The target is a bacterial HPr domain-containing protein.

Target sequence: MIQEHITIQNKLGLHTRAAAKLVDTAKKFSSRIELTYRNRTVDCKSIMGLITLGAQKNHVLDVTISGEDEKEALNAIKKIVDEKFGED

Starting minibinder sequence: SKDLELLIAALFEIEELLDELEKAYEKNAPEDVFEKIAVRAHTVIYEAFMLVDKLREEGKISKKEYKRLKERIEKARERQNKLIRKYMAEKANQ

This is the structural model for those sequences.
Amino acid sequence: MIQEHITIQNKLGLHTRAAAKLVDTAKKFSSRIELTYRNRTVDCKSIMGLITLGAQKNHVLDVTISGEDEKEALNAIKKIVDEKFGED
Amino acid sequence: SKDLELLIAALFEIEELLDELEKAYEKNAPEDVFEKIAVRAHTVIYEAFMLVDKLREEGKISKKEYKRLKERIEKARERQNKLIRKYMAEKANQ
């Protein structure tokens, strides 16, 4: 099990397009991936969960990943967040 | 202006989409049906936020109008989030 932090860096934050890209990335892995923000925990593979978080630029989210491919999943999630979901 | 017309159209579409979302919730619609409406509503809500910001930056709306419009769109976002949370909570209990 991995527990880490990610910081939202794109201007528009975790809006629909960014959330969809995050879901597509998360679904490549068998691990369970959860994001927590302001005491709300959502499945990173659920678009409806992600769009309710209200995560904005500079917000810090807790990431919890558990599974056989958890290290690869973390690396992929950090990469797409660091690339600002291809925005900006 | 075109951006003002686009904003007015977006505000109208948001209300229609949120009414559809509420209906889908009340009828216990299949998750893919509910999700499609929710994702569309969320997209239009963000487009509305961007248009209001742009209109303010270009000086095409006053500070008072900007605040009023932002509050209206934020309330729409809150209404959507409540419906999504209710729907997901009920599906989790099934």
């Amino acid at each position: 099990m991995i527990q880490e932090h990610i910081t939202i860096q794109n201007k528009l934050g975790l809006h629909t397009r960014a959330a969809a890209k995050l879901v597509d990335t998360a679904k490549k892995f068998s691990s369970r991936i959860e994001l927590t923000y302001r005491n709300r925990t959502v499945d990173c593979k659920s678009i409806m969960g992600l769009i309710t978080l209200g995560a904005q630029k500079n917000h810090v989210l807790d990431v919890t990943i558990s599974g056989e491919d958890e290290k690869e999943a973390l690396n992929a999630i950090k990469k797409i967040v660091d690339e600002k979901f291809g925005e900006d | 202006s075109k951006d003002l017309e686009l904003l007015i159209a977006a505000l109208f579409e948001i209300e229609e989409l949120l009414d559809e979302l509420e209906k889908a919730y009340e009828k216990n619609a299949p998750e893919d049906v509910f999700e499609k409406i929710a994702v569309r509503a969320h997209t239009v809500i963000y487009e509305a936020f961007m248009l209001v910001d742009k209109l303010r930056e270009e000086g095409k709306i006053s500070k008072k109008e900007y605040k009023r419009l932002k509050e209206r769109i934020e309330k729409a976002r809150e209404r959507q989030n409540k419906l999504i949370r209710k729907y997901m909570a009920e599906k989790a209990n099934q």

All structures and binding outcomes here are computed predictions, with no measurements behind them.

## Position 77

Assume we mutate the binder's arginine 77 to valine. Is binding predicted to drop? Yes, sharply. Arg77 only grazes target Gly54, yet with valine the binder cannot be placed reliably on the target. So faint a contact does not explain the loss. Only improvements are carried forward, so the starting design stays.

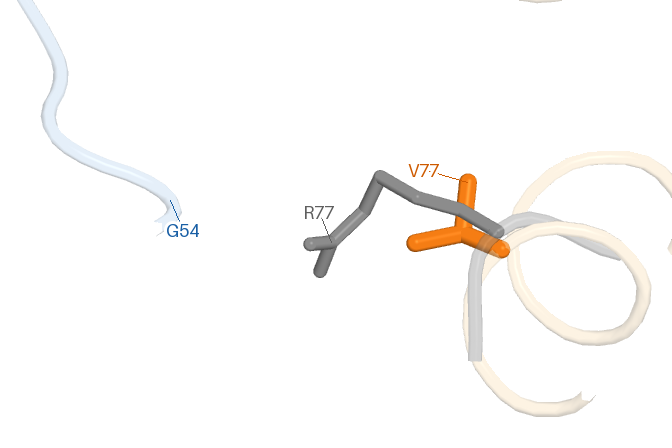
Arginine 77 (gray) to valine (orange), with the mutant laid onto the earlier design's pose beside target Gly54 (blue). Each close-up shows one of several predicted models, with close polar atoms joined by dashes; some don't hold up in repeat predictions, and the text doesn't count them.

## Position 84

Is isoleucine 84 to leucine an upgrade? No, a predicted downgrade. Ile84 nestles against target Met48, Ile51 and Thr52, whereas the mutant has no dependable binding position. Both side chains are hydrophobic and equally large, so shape probably matters here.

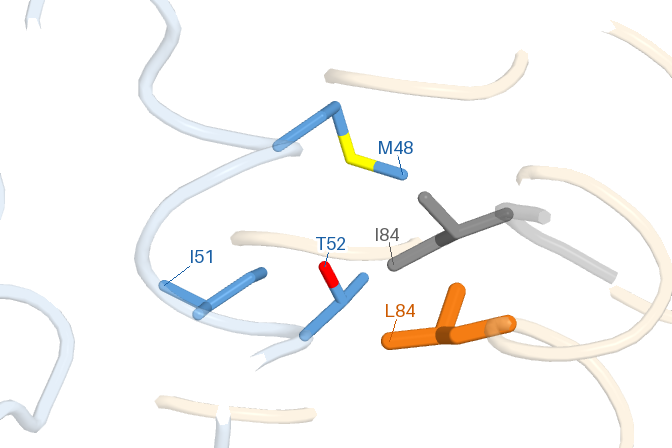
Isoleucine 84 to leucine, with target Met48, Ile51 and Thr52.

## Position 87

How does tyrosine 87 to valine look for binding? Poor; predicted binding deteriorates. The tyrosine rests against target Met48, while valine, probably too short to reach, keeps no lasting contact.

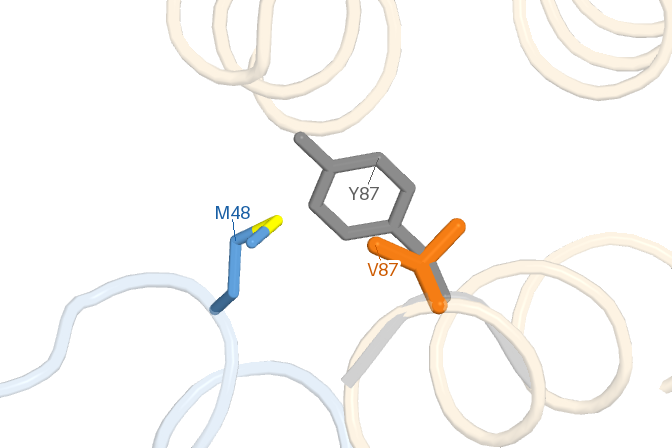
Tyrosine 87 to valine, with target Met48.

## Position 50

Would mutating methionine 50 to leucine give a better binder? No, a predicted equivalent, so Met50 stays. Either hydrophobic side chain lies against target Leu12.

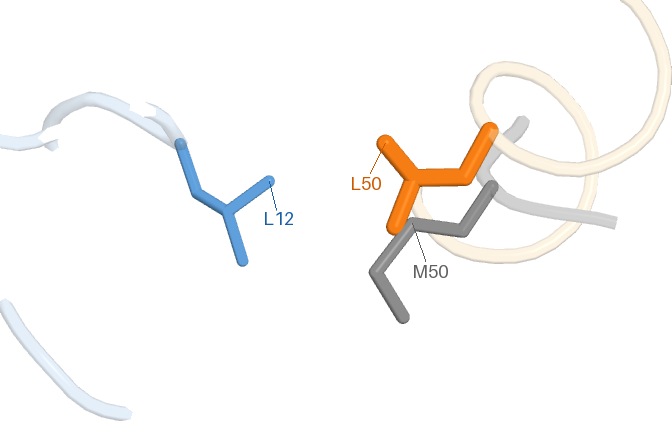
Methionine 50 to leucine, with target Leu12.

## Positions 38 and 42

If we introduce alanine 38 to serine and histidine 42 to glutamate, does binding go down? Yes, it is predicted to drop. Ala38 brushes target Ile51, while Ser38 meets target Met48. His42 touches target His15, Thr16 and Ile51, but glutamate gives up His15, and binder Ile84 loses target Ile51. The missing ring may matter, though neither mutation is tested alone.

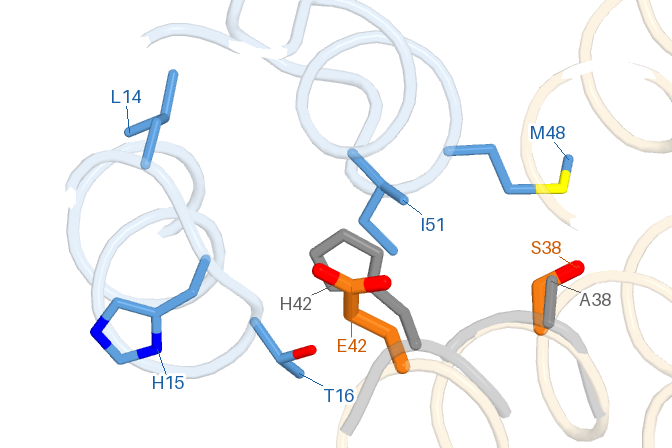
Histidine 42 to glutamate and alanine 38 to serine, with target His15, Thr16, Met48 and Ile51.

## Positions 42 and 85

Assume we mutate histidine 42 to aspartate and arginine 85 to glycine. Is binding predicted to drop? Yes, it is. Asp42 hydrogen-bonds to target Thr16 but leaves target His15, and binder Thr43 loses a hydrogen bond to that threonine. Gly85 removes both a like-charge pairing and a contact with target Arg40, and binder Ile84 again loses target Ile51. The losses apparently outweigh the gains.

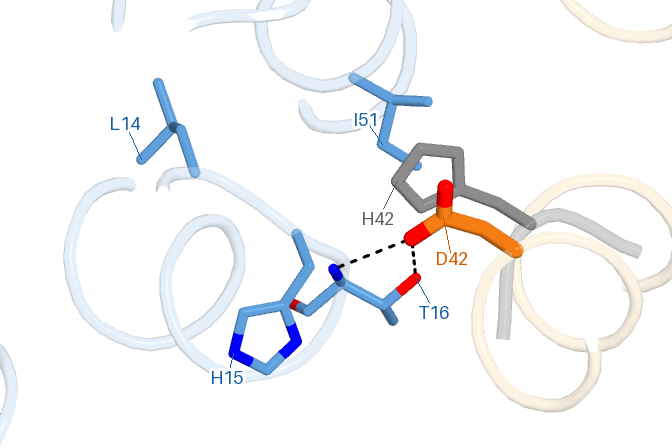
Histidine 42 to aspartate, with target His15, Thr16 and Ile51.

## Position 42

Is histidine 42 to valine an upgrade? No, it is modelled as a downgrade. Valine keeps target Ile51 but loses His15 and Thr16, suggesting that this position needs more reach.

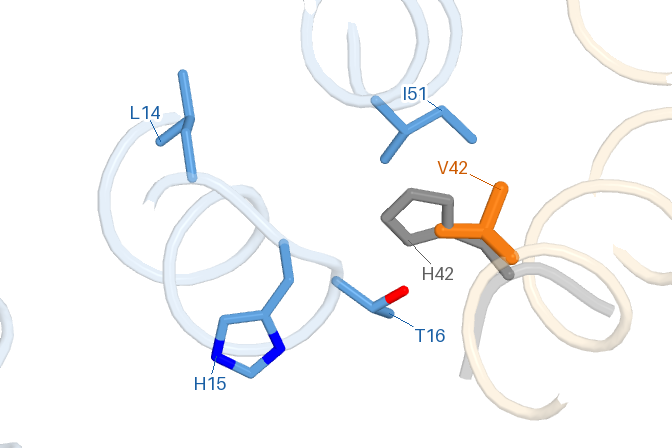
Histidine 42 to valine, with target His15, Thr16 and Ile51.

## Positions 42 and 50

How do histidine 42 to tyrosine and methionine 50 to glutamine look? Promising: predicted binding improves, making this mutant the best design so far. Tyr42 keeps the histidine's contacts and adds a hydrogen bond to the backbone of target Leu14. Gln50, like methionine, touches target Leu12. The new bond is a plausible cause, but the two mutations' effects cannot be separated.

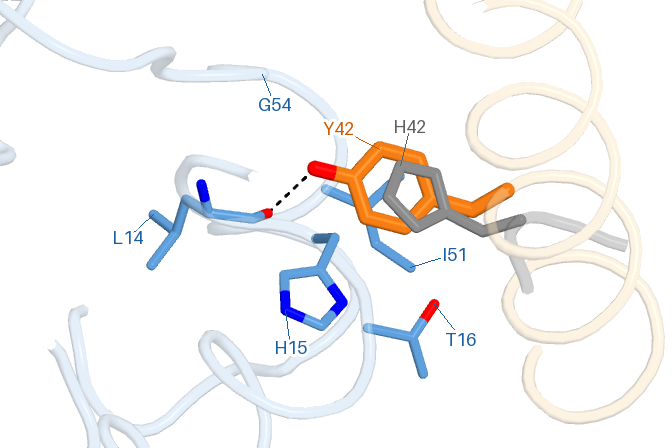
Histidine 42 to tyrosine, with target Leu14, His15, Thr16 and Ile51.

## Positions 31 and 85

Would glutamate 31 to lysine with arginine 85 to proline give a better binder? No, the prediction is a worse one. Position 31 touches target Met48 with either charge, while position 85 trades target Arg40 for Thr52. Proline may strain the binder's third helix, though the charge reversal could also contribute.

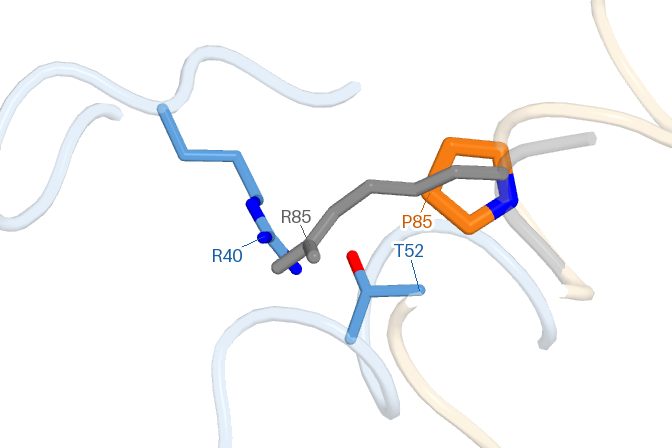
Arginine 85 to proline, with target Arg40 and Thr52.

## Positions 35 and 42

If we introduce glutamate 35 to aspartate and tyrosine 42 to methionine, does binding go down? Yes, predicted binding falls steeply. Glu35 lies against target Ile47 and Met48, and Tyr42 bonds to target Leu14, but the mutant yields no trustworthy complex. Aspartate is shorter and methionine lacks the ring and hydroxyl, so two holds along the binder's second helix may weaken together.

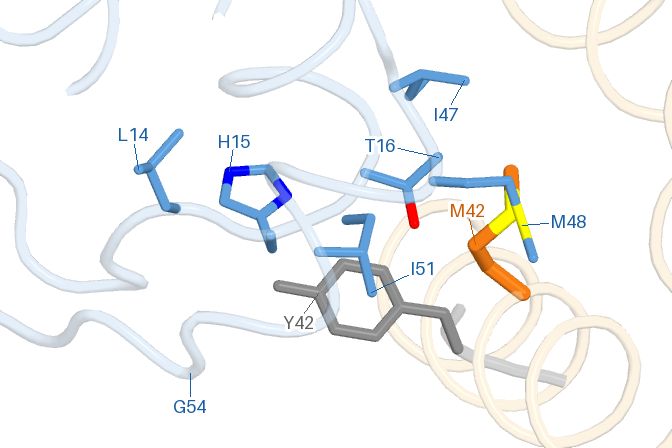
Tyrosine 42 to methionine, with target Leu14, His15, Thr16, Ile47 and Met48.

## Position 34

Assume we mutate phenylalanine 34 to leucine. Is binding predicted to drop? Yes. Phenylalanine presses against target Met48, which the smaller leucine hardly reaches, and binder Glu31 loses that methionine too. Covering it appears to matter.

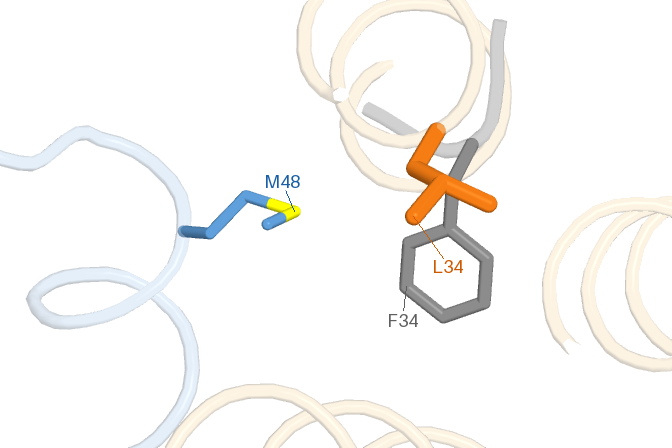
Phenylalanine 34 to leucine, with target Met48.

## Positions 42 and 81

Is tyrosine 42 to methionine with asparagine 81 to histidine an upgrade? No, a predicted downgrade. His81 keeps the asparagine's contact with target Thr52 and adds a hydrogen bond to the backbone of target Ile51, while binder Tyr46 gains target Leu12. However, Met42 lacks the bond to target Leu14, and binder Thr43 loses its bond to target Thr16, which may cost more.

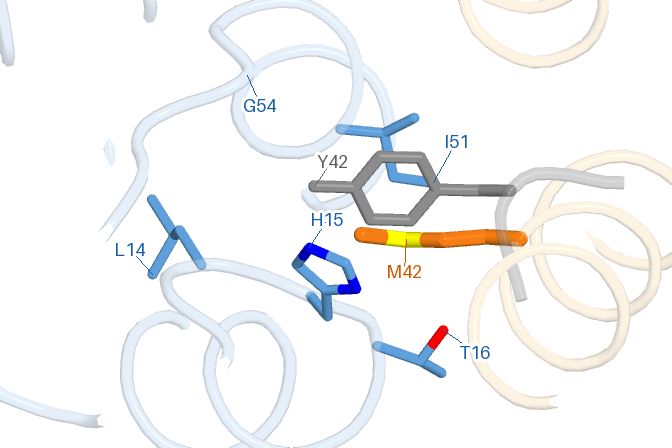
Tyrosine 42 to methionine, with target Leu14, His15, Thr16 and Ile51.

## Positions 12 and 81

How do phenylalanine 12 to aspartate and asparagine 81 to alanine look? Promising: computed binding improves, and both join the best design so far. Position 12, in the binder's first helix, makes no persistent target contact either way, and Ala81 still meets target Thr52. Binder Tyr42 and Tyr46 now lean on target Leu14, and Tyr46 hydrogen-bonds to the backbone of target Gly54, although binder Val39 loses target Ile47. Either mutation may let the binder settle differently.

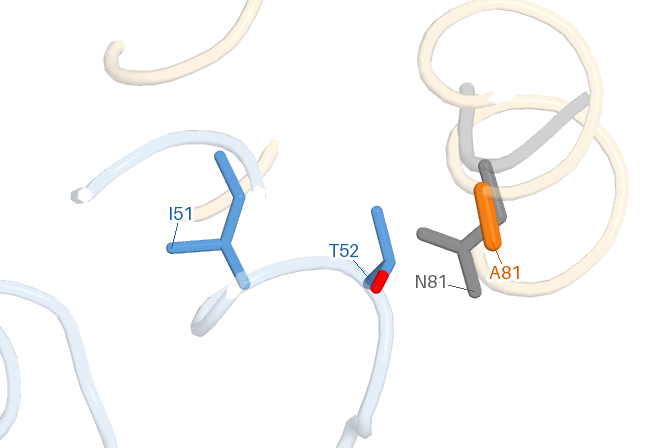
Asparagine 81 to alanine, with target Ile51 and Thr52.

## Positions 86 and 90

Would lysine 86 to alanine with glutamate 90 to methionine give a better binder? No, a predicted equivalent, so neither is kept. Neither position engages the target consistently, before or after.

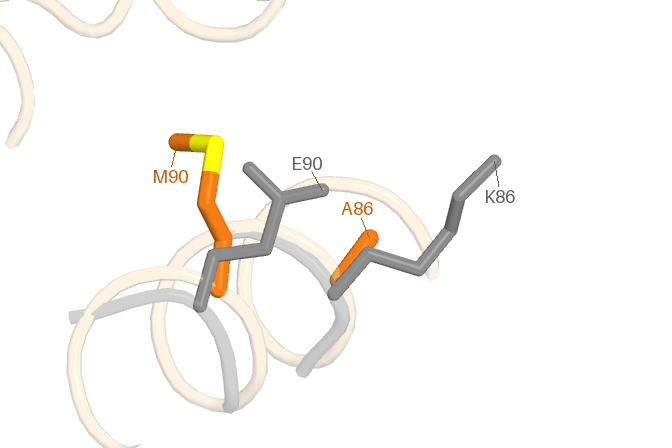
Lysine 86 to alanine and glutamate 90 to methionine, with no target residue near enough to draw.

## Position 77 again

If we introduce arginine 77 to histidine, does binding go down? No, it is predicted to rise, and this mutant becomes the best design so far. By now Arg77 touches target Gly54 and bonds to the backbone of target Thr52, but sits near the positive target Arg38. His77 instead bonds to the backbone of target Ile51 and rests on Thr52. It probably eases repulsion while still offering a hydrogen bond, which valine's side chain cannot.

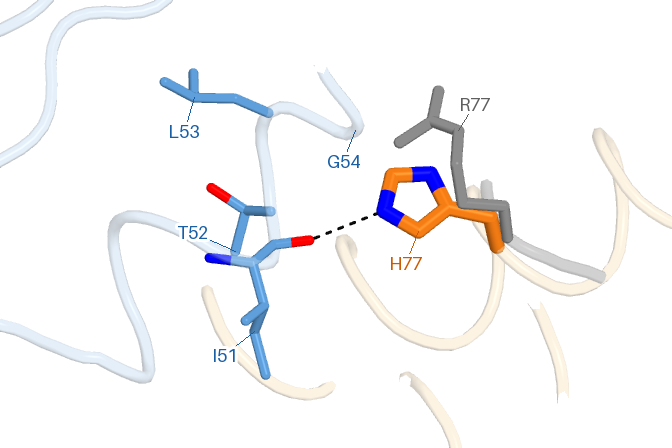
Arginine 77 to histidine, with target Ile51, Thr52, Leu53 and Gly54.

## Positions 42 and 84

Assume we mutate tyrosine 42 to valine and isoleucine 84 to glutamine. Is binding predicted to drop? Yes, severely, and no convincing complex emerges. Both original residues touch target Ile51. Valine removes the ring and hydroxyl, while glutamine brings a polar group to a largely hydrophobic patch, so both may contribute.

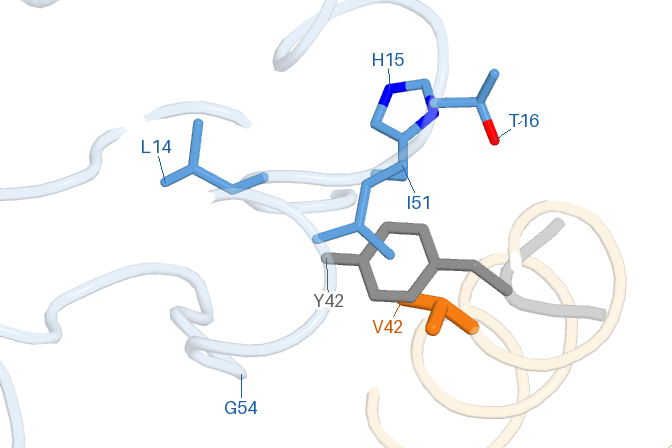
Tyrosine 42 to valine, with target Leu14, His15, Thr16 and Ile51.

## Position 84 again

Is isoleucine 84 to methionine an upgrade? No, a large predicted downgrade. The fit against target Met48, Ile51 and Thr52 gives way to an uncertain placement. As with leucine, being hydrophobic seems insufficient without isoleucine's particular branching.

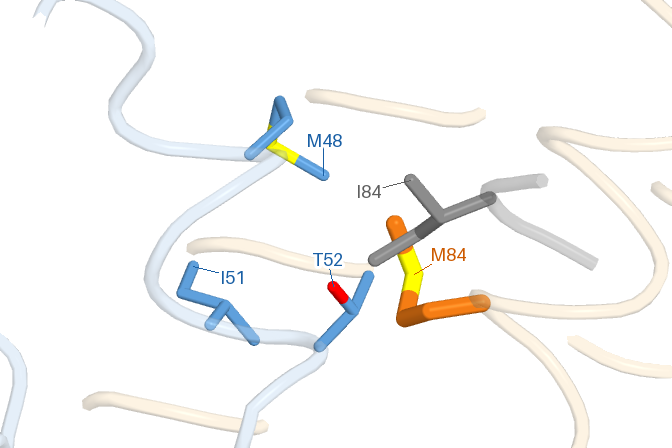
Isoleucine 84 to methionine, with target Met48, Ile51 and Thr52.

## What the target wants

The overall best design is predicted to bind far better than the start, with a confidently modelled interface. It carries phenylalanine 12 to aspartate, histidine 42 to tyrosine, methionine 50 to glutamine, arginine 77 to histidine and asparagine 81 to alanine.

Final sequence: SKDLELLIAALDEIEELLDELEKAYEKNAPEDVFEKIAVRAYTVIYEAFQLVDKLREEGKISKKEYKRLKERIEKAHERQAKLIRKYMAEKANQ

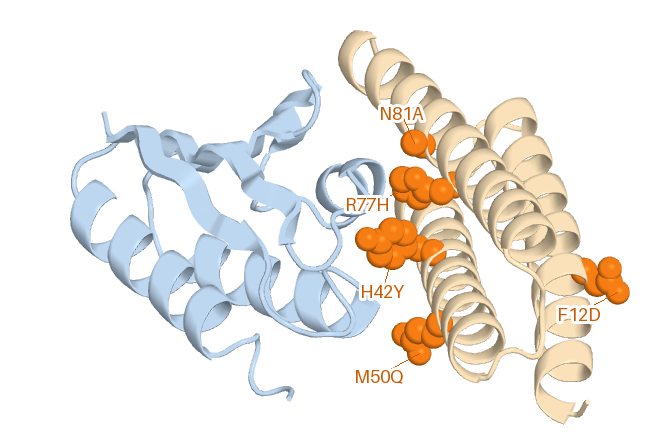
The final complex, with the target pale blue, the binder pale orange and the mutated side chains as orange spheres.

The predictions favor a binder whose second and third helices surround target Met48 and Ile51, with aromatic rings at binder positions 34 and 87 and, especially, isoleucine at 84. They also favor rings that hydrogen-bond to the target's backbone: Tyr42 to target Leu14, Tyr46 to target Gly54 and Ala55, and His77 to target Ile51. Binder Thr43's bond to target Thr16 looks worth preserving. Alanine suffices at binder position 81, and position 50 accepts methionine, leucine or glutamine.

The predictions argue against shrinking the binder's rings at 34 and 87, putting a side chain without a ring at 42, using valine at 77, or replacing Ile84 even conservatively. Glycine or proline at 85, lysine at 31 and aspartate at 35 are also suspect, though each appears only alongside another mutation.